Interviewer: The target is a CdiI immunity protein domain-containing protein from Photorhabdus.

Target sequence: MELNRLMFAYFNQDYDIISGPELDDVINDYLDTASEAMKRELMGEIESFIQNSEDIEKDFQVLYYSSSFCPKLWNTTALEFLKYVLKKTQDCLDKY

Starting minibinder: QSVPENLEELRPYLSPAALEDVRARIERVVRLMREGTPAGAEAAREEMRAVRREAFRSLPEPSLDHSIHFRDLLSAAIREGRQ

Modelled complex:
């Protein structure tokens, strides 16, 4: 599951040192290393998660509370974050 | 877990040549982190990104466990370099 890879392998405890201090640094590190197939899988997973979740903020917290990403600390919500990742991933795919 | 222990966790996922390349880059990360300079930290980041790119070059469909092992390796290198 590509969303799990983003959240656990990239939003890790040392994300600021490995990828950089900004949200985009971490997302861009994933996008730089992920294949086209992985990017398309990520987009499908996010779309499905948004469409099927009854309480997206709770469901996201249940899944990812142990990652280094907390929406509050980034002044965002799980929904806003996921839509942002979806947009950035689509933009990346559109360039190729 | 230490750098050597984390490198052993990667052995099943990488060719011998890829594993040696990862080992060399991680050793450079540790040295660069130990310099304690902004330039060293920036160079260490570039090496860590190269390690992450190698992870995907070595496997056509990497598992989550594969990426977690690379995460843990990078974290171990950071800890060693900061001592």
């Amino acid at each position: 599951m590509e969303l799990n890879r983003l959240m656990f392998a990239y939003f890790n405890q040392d994300y600021d040192i490995i990828s950089g201090p900004e949200l985009d640094d971490v997302i861009n590190d994933y996008l730089d290393t992920a294949s086209e197939a992985m990017k398309r899988e990520l987009m499908g997973e996010i779309e499905s998660f948004i469409q099927n979740s009854e309480d997206i903020e709770k469901d996201f917290q249940v899944l990812y509370y142990s990652s280094s990403f907390c929406p509050k600390l980034w002044n965002t919500t799980a929904l806003e974050f996921l839509k942002y990742v979806l947009k950035k991933t689509q933009d990346c795919l559109d360039k190729y | 877990q230490s750098v050597p222990e984390n490198l052993e966790e990667l052995r099943p996922y990488l060719s011998p040549a890829a594993l040696e390349d990862v080992r060399a880059r991680i050793e450079r990360v540790v040295r660069l982190m130990r310099e304690g300079t902004p330039a060293g930290a920036e160079a260490a980041r570039e090496e860590m990104r190269a390690v992450r790119r190698e992870a995907f070059r070595s496997l056509p469909e990497p598992s989550l466990d594969h990426s977690i092992h690379f995460r843990d390796l990078l974290s171990a290198a950071i800890r060693e370099g900061r001592q």

All structures and binding effects here are computed, and would need confirming by experiment.

What happens with Arg49Gln in the binder?

Designer: Arg49, on helix 3, only grazes target Ile18, Ser19 and Asp29. Predicted binding is far weaker with glutamine, and no reliable complex emerges. Such light contacts don't explain the loss. The starting sequence remains the working design.

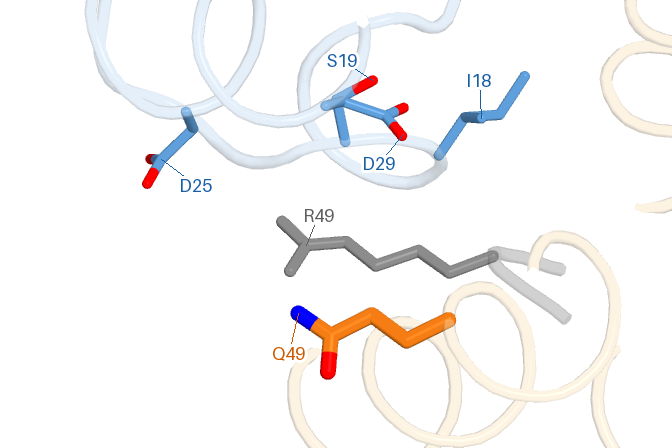
Arg49Gln, with the old side chain gray, the new one orange, and target Ile18, Ser19, Asp25 and Asp29 blue. Throughout, dashed lines are the polar contacts of just the one model drawn; only those that persist from model to model count as bonds in the text.

Interviewer: What about Ile68Leu?

Designer: Ile68, on helix 4, rests against target Phe8 and Ala9. The change is predicted to be helpful and is kept. Leucine has the same partners, while binder Arg53 gains contact with target Thr33. Moving the branch away from the backbone may fit this nonpolar patch better.

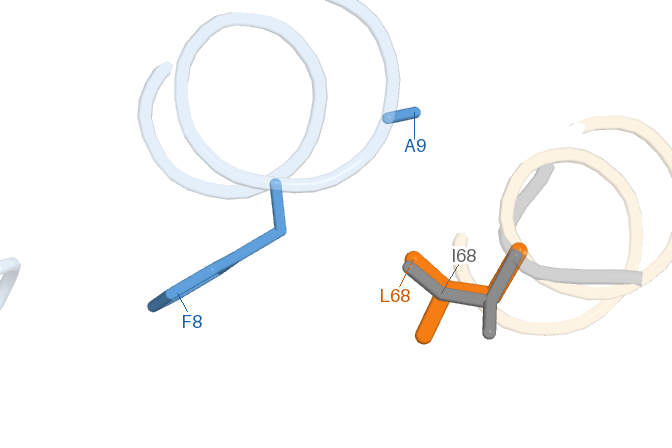
Ile68Leu beside target Phe8 and Ala9.

Interviewer: And Pro62Val?

Designer: Pro62, in the loop before helix 4, touches target Met38, and its backbone hydrogen-bonds to target Arg5. The calculation favors valine, which joins the working design. It lies against both residues, without that hydrogen bond. Among other shifts, binder Arg49 trades a salt bridge with target Asp29 for hydrogen bonds to the backbone of target Ser19 and Asp25. Removing proline's constraint may let the interface resettle.

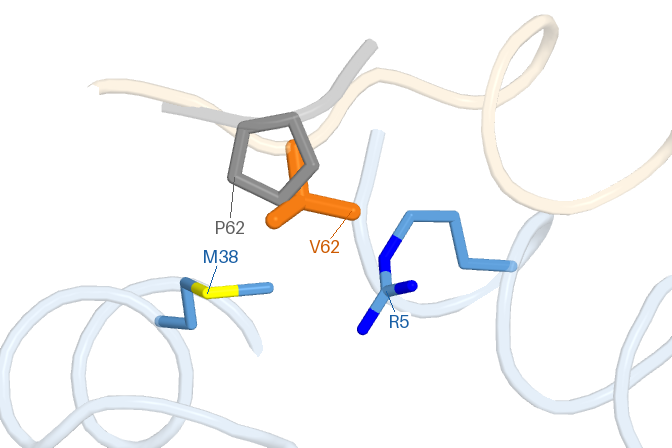
Pro62Val with target Arg5 and Met38.

Interviewer: How does Arg49Gln fare in this background?

Designer: Besides those backbone bonds, Arg49 now touches target Asp29 and pairs with Asp32. Here the change is predicted to be harmless, though it isn't kept. Glutamine hydrogen-bonds to the backbone of target Ile18 and Ser19 and still meets Asp29. With Leu68 and Val62 present, the interface may be better able to absorb it.

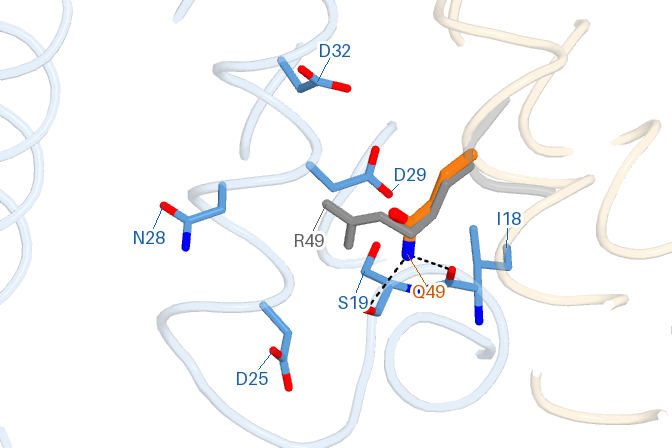
Arg49Gln among target Ile18, Ser19, Asp25, Asn28, Asp29 and Asp32.

Interviewer: What does Ala24Arg do?

Designer: Ala24, on helix 2, has no consistent contact with the target. Predicted binding is essentially unchanged, probably because arginine finds no partner either. Alanine stays.

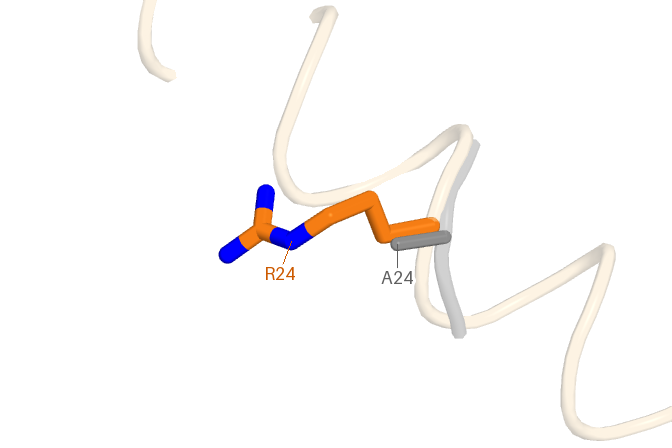
Ala24Arg, with no target residue near enough to draw.

Interviewer: And Phe56Thr?

Designer: Phe56, on helix 3, leans on target Thr33. The change is computed to be highly unfavorable, leaving no dependable binding arrangement. Threonine is smaller and less suited to helices, so it may cost both packing and local structure.

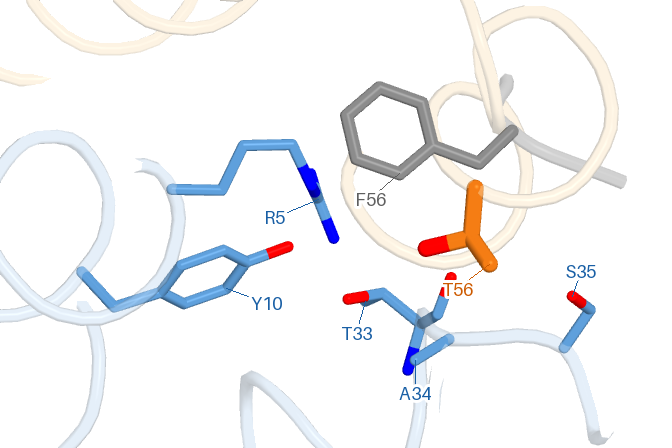
Phe56Thr overlaid on the working design's pose, with target Arg5, Tyr10, Thr33, Ala34 and Ser35.

Interviewer: What about Arg52Val?

Designer: Arg52, also on helix 3, forms a salt bridge with target Asp29, lies against Tyr10 and hydrogen-bonds to the backbone of Ala9. Valine is predicted to weaken binding greatly, and the mutant cannot be placed with confidence. A short nonpolar side chain presumably lacks the reach and charge for those interactions.

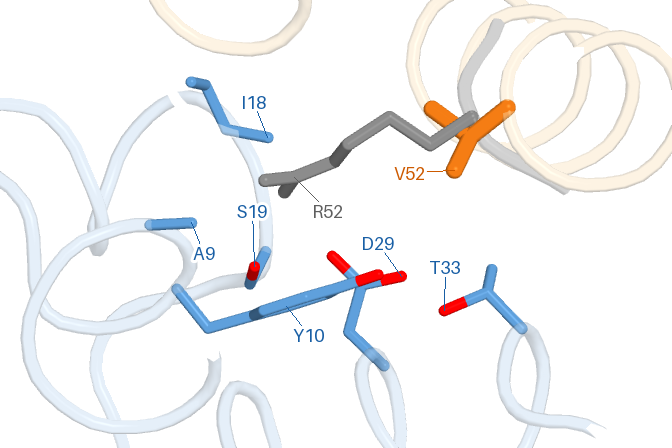
Arg52Val with target Ala9, Tyr10, Ile18, Ser19, Asp29 and Thr33.

Interviewer: How does Met48Val compare?

Designer: Met48 extends from helix 3 onto target Ile17 and Ile18. Predicted binding is weaker, so methionine stays. Valine only brushes Ile18, and binder Arg45 and Arg49 lose bonds to the backbone of target Asp16 and Asp25, respectively. Despite new contacts farther along the helix, valine seems too short to cover this hydrophobic patch.

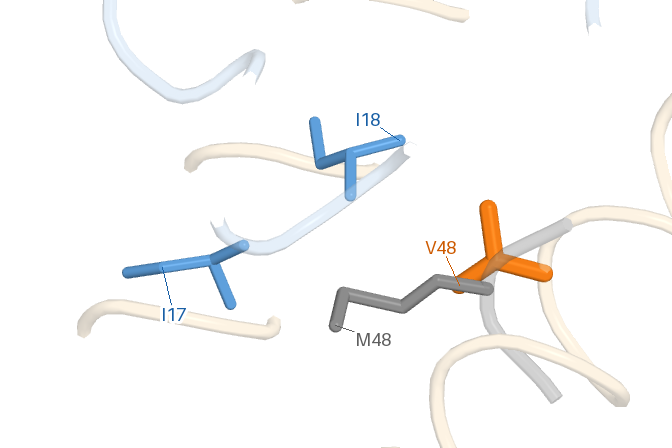
Met48Val beside target Ile17 and Ile18.

Interviewer: What happens with Arg49Leu/Phe56His/Leu64Gln?

Designer: Arg49 engages target Ser19, Asp25, Asp29 and Asp32, Phe56 meets target Thr33, and Leu64, on helix 4, lies against target Asn4 and Arg5. This mutant is strongly disfavored by the calculation and yields no trustworthy complex. More polar residues at 56 and 64 may spoil packing, but their effects aren't separated.

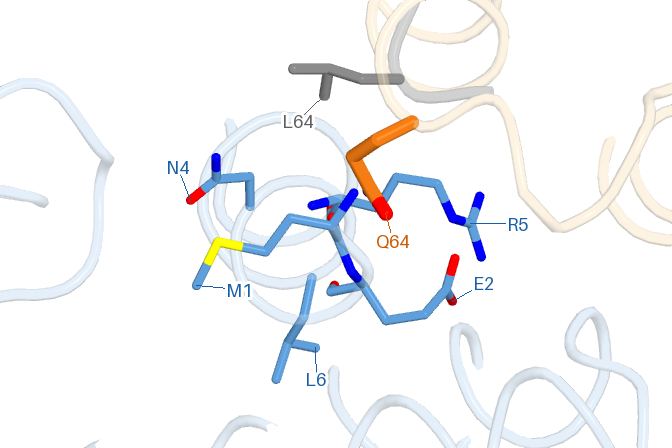
Leu64Gln overlaid on the working design's pose, with target Met1, Glu2, Asn4, Arg5 and Leu6.

Interviewer: And Val62Leu/Ser63Met/Leu68Lys?

Designer: Val62 contacts target Arg5 and Met38, its loop neighbor Ser63 skims that arginine, and Leu68 covers target Phe8 and Ala9. Together the changes are predicted to be very harmful. Met63 reaches target Met38, but Leu62 and Lys68 hold no lasting contact, and binder Arg49 loses its bonds to the target backbone. A charge facing the nonpolar patch is one possible cause.

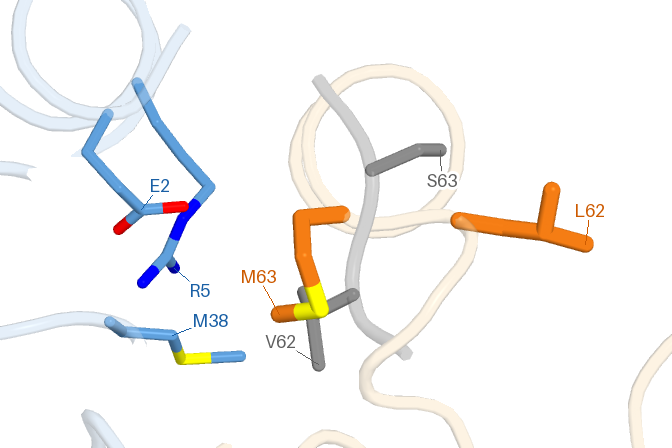
Val62Leu/Ser63Met with target Glu2, Arg5 and Met38.

Interviewer: What about Arg49Leu alone?

Designer: It replaces the arginine that bonds to target Ser19, Asp25 and Asp32. The calculation is roughly neutral, and the working design stands. Leucine keeps only the contact with target Asp29, so those polar bonds appear dispensable here. That points to Phe56His, Leu64Gln or the combination as the earlier problem.

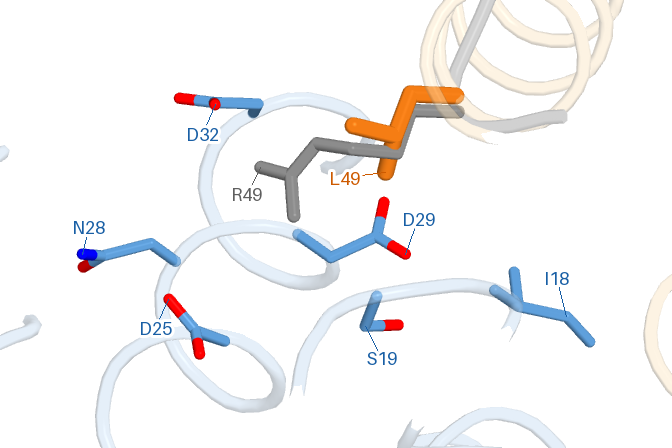
Arg49Leu among target Ile18, Ser19, Asp25, Asn28, Asp29 and Asp32.

Interviewer: How does Ala18Met/Arg49Gln/Ser75Tyr fare?

Designer: Binder Ala18, on helix 2, has no regular target partner, Arg49 has the contacts just described, and Ser75, on helix 4, hydrogen-bonds to target Asp14. Predicted binding is stronger, and all three changes enter the working design. Tyr75 spreads over target Asn12, Gln13 and Asp14, hydrogen-bonding to the Gln13 backbone. Gln49 bonds to the backbone of target Ile18 and Ser19, while binder Met18 stays unengaged. Since Arg49Gln alone is neutral in this background, tyrosine's broader coverage is a plausible explanation, but no mutant isolates it.

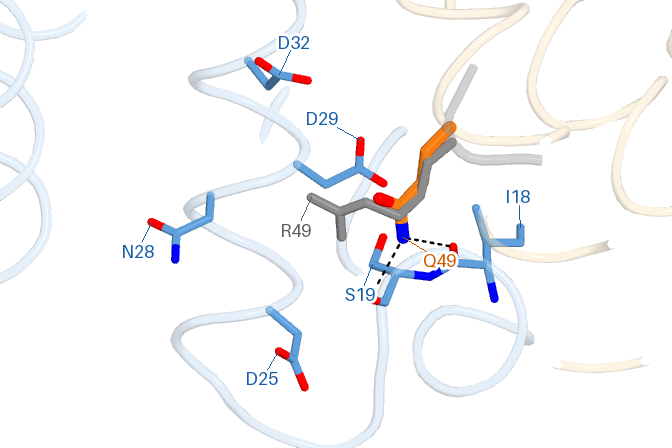
Arg49Gln with target Ile18, Ser19, Asp25, Asn28, Asp29 and Asp32.

Interviewer: What does Leu74Met do?

Designer: Leu74, on helix 4, sits against target Ile18. The change is predicted to be harmless but brings no gain, so leucine stays. Methionine meets the same residue, suggesting that either hydrophobic side chain serves.

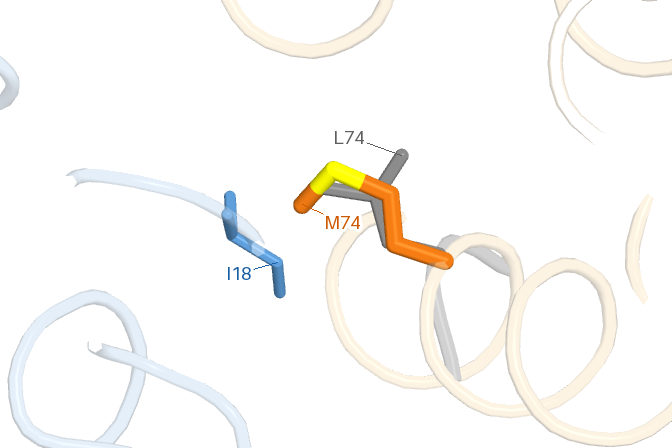
Leu74Met beside target Ile18.

Interviewer: And Arg82Lys?

Designer: Arg82, near the end of helix 4, has only glancing contact with target Ile17. Predicted binding hardly moves, and arginine is retained. Lysine is equally peripheral and keeps the charge, which probably explains why.

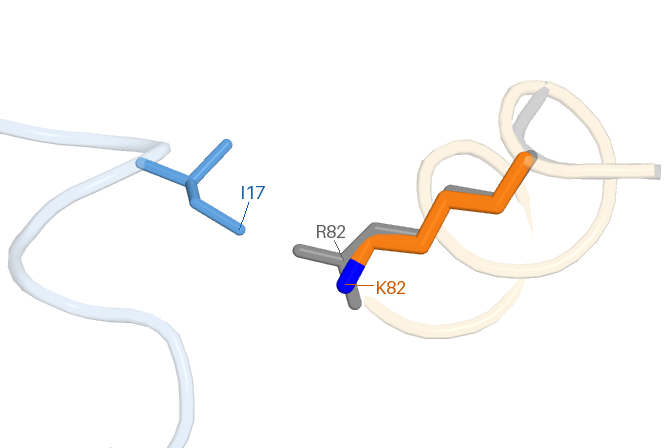
Arg82Lys beside target Ile17.

Interviewer: What about Gln49Asn/Leu64Trp/Leu74Gln?

Designer: Gln49 bonds to target Ile18 and Ser19, Leu64 meets target Asn4 and Arg5, and Leu74 touches target Ile18. The set is computed to be very unfavorable, with no convincing bound structure. Shorter reach at 49, crowding at 64 or polarity at 74 could each contribute.

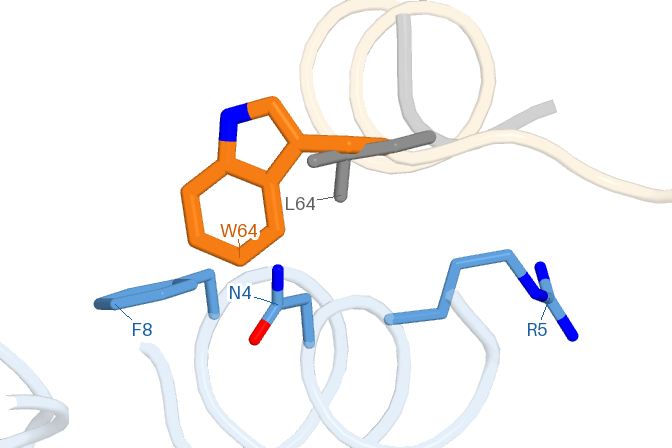
Leu64Trp overlaid on the working design's pose, with target Asn4, Arg5 and Phe8.

Interviewer: And Gln49Phe/Val62Met/Arg71Ile?

Designer: Gln49 has those same bonds, and Val62 contacts target Arg5 and Met38. Arg71, on helix 4, hydrogen-bonds to the backbone of target Phe8 and lies against Asn12. These changes are predicted to weaken binding sharply, leaving the binder's placement uncertain. Lost hydrogen bonds or added bulk may be responsible, though no single change can be blamed.

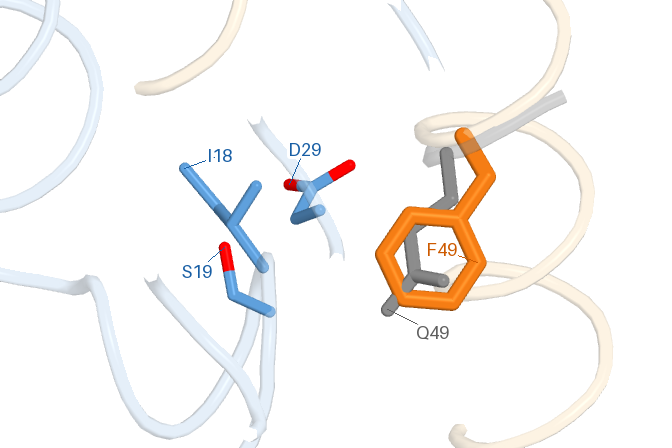
Gln49Phe with target Ile18, Ser19 and Asp29.

Interviewer: Which design comes out best overall?

Designer: The one carrying Ala18Met/Arg49Gln/Pro62Val/Ile68Leu/Ser75Tyr. Its predicted binding is far stronger than the starting design's, and its interface is modelled with confidence.

Its sequence: QSVPENLEELRPYLSPAMLEDVRARIERVVRLMREGTPAGAEAAREEMQAVRREAFRSLPEVSLDHSLHFRDLLYAAIREGRQ

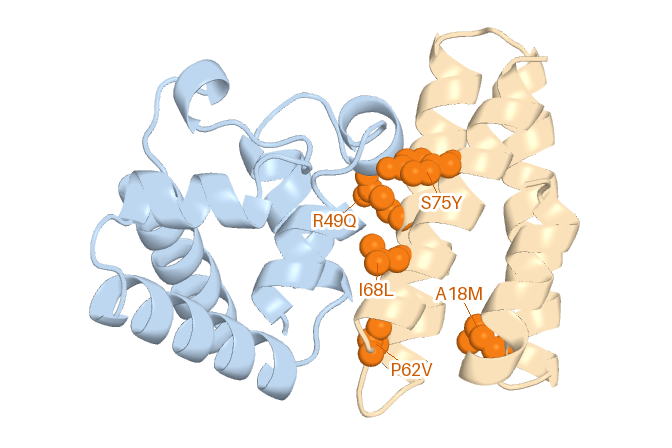
The whole complex, with the target pale blue, the binder pale orange and the side chains that differ from the start as orange spheres.

Interviewer: What does this target want from a binder?

Designer: The predictions favor hydrophobic coverage from helices 3 and 4 and the loop between them. Binder Met48, Leu74 and Ile78 gather around target Ile17 and Ile18, with methionine also accepted at 74. Leucine is preferred to isoleucine at 68, against target Phe8 and Ala9, and valine to proline at 62, against target Arg5 and Met38. Binder Leu64 and Ser67 also meet that arginine.

Around these patches, the favored design uses long polar side chains. Arg52 pairs with target Asp29, while Arg45, Arg71 and Tyr75 hydrogen-bond to the target's backbone. Position 49 accepts arginine, glutamine or leucine once Val62 and Leu68 are present.

The predictions argue against short, branched replacements for Met48, Arg52 and Phe56, even though Phe56 is not a steady contact in the best design. Less certainly, because those changes come in combinations, they also disfavor polar or charged residues in place of the leucines at 64, 68 and 74.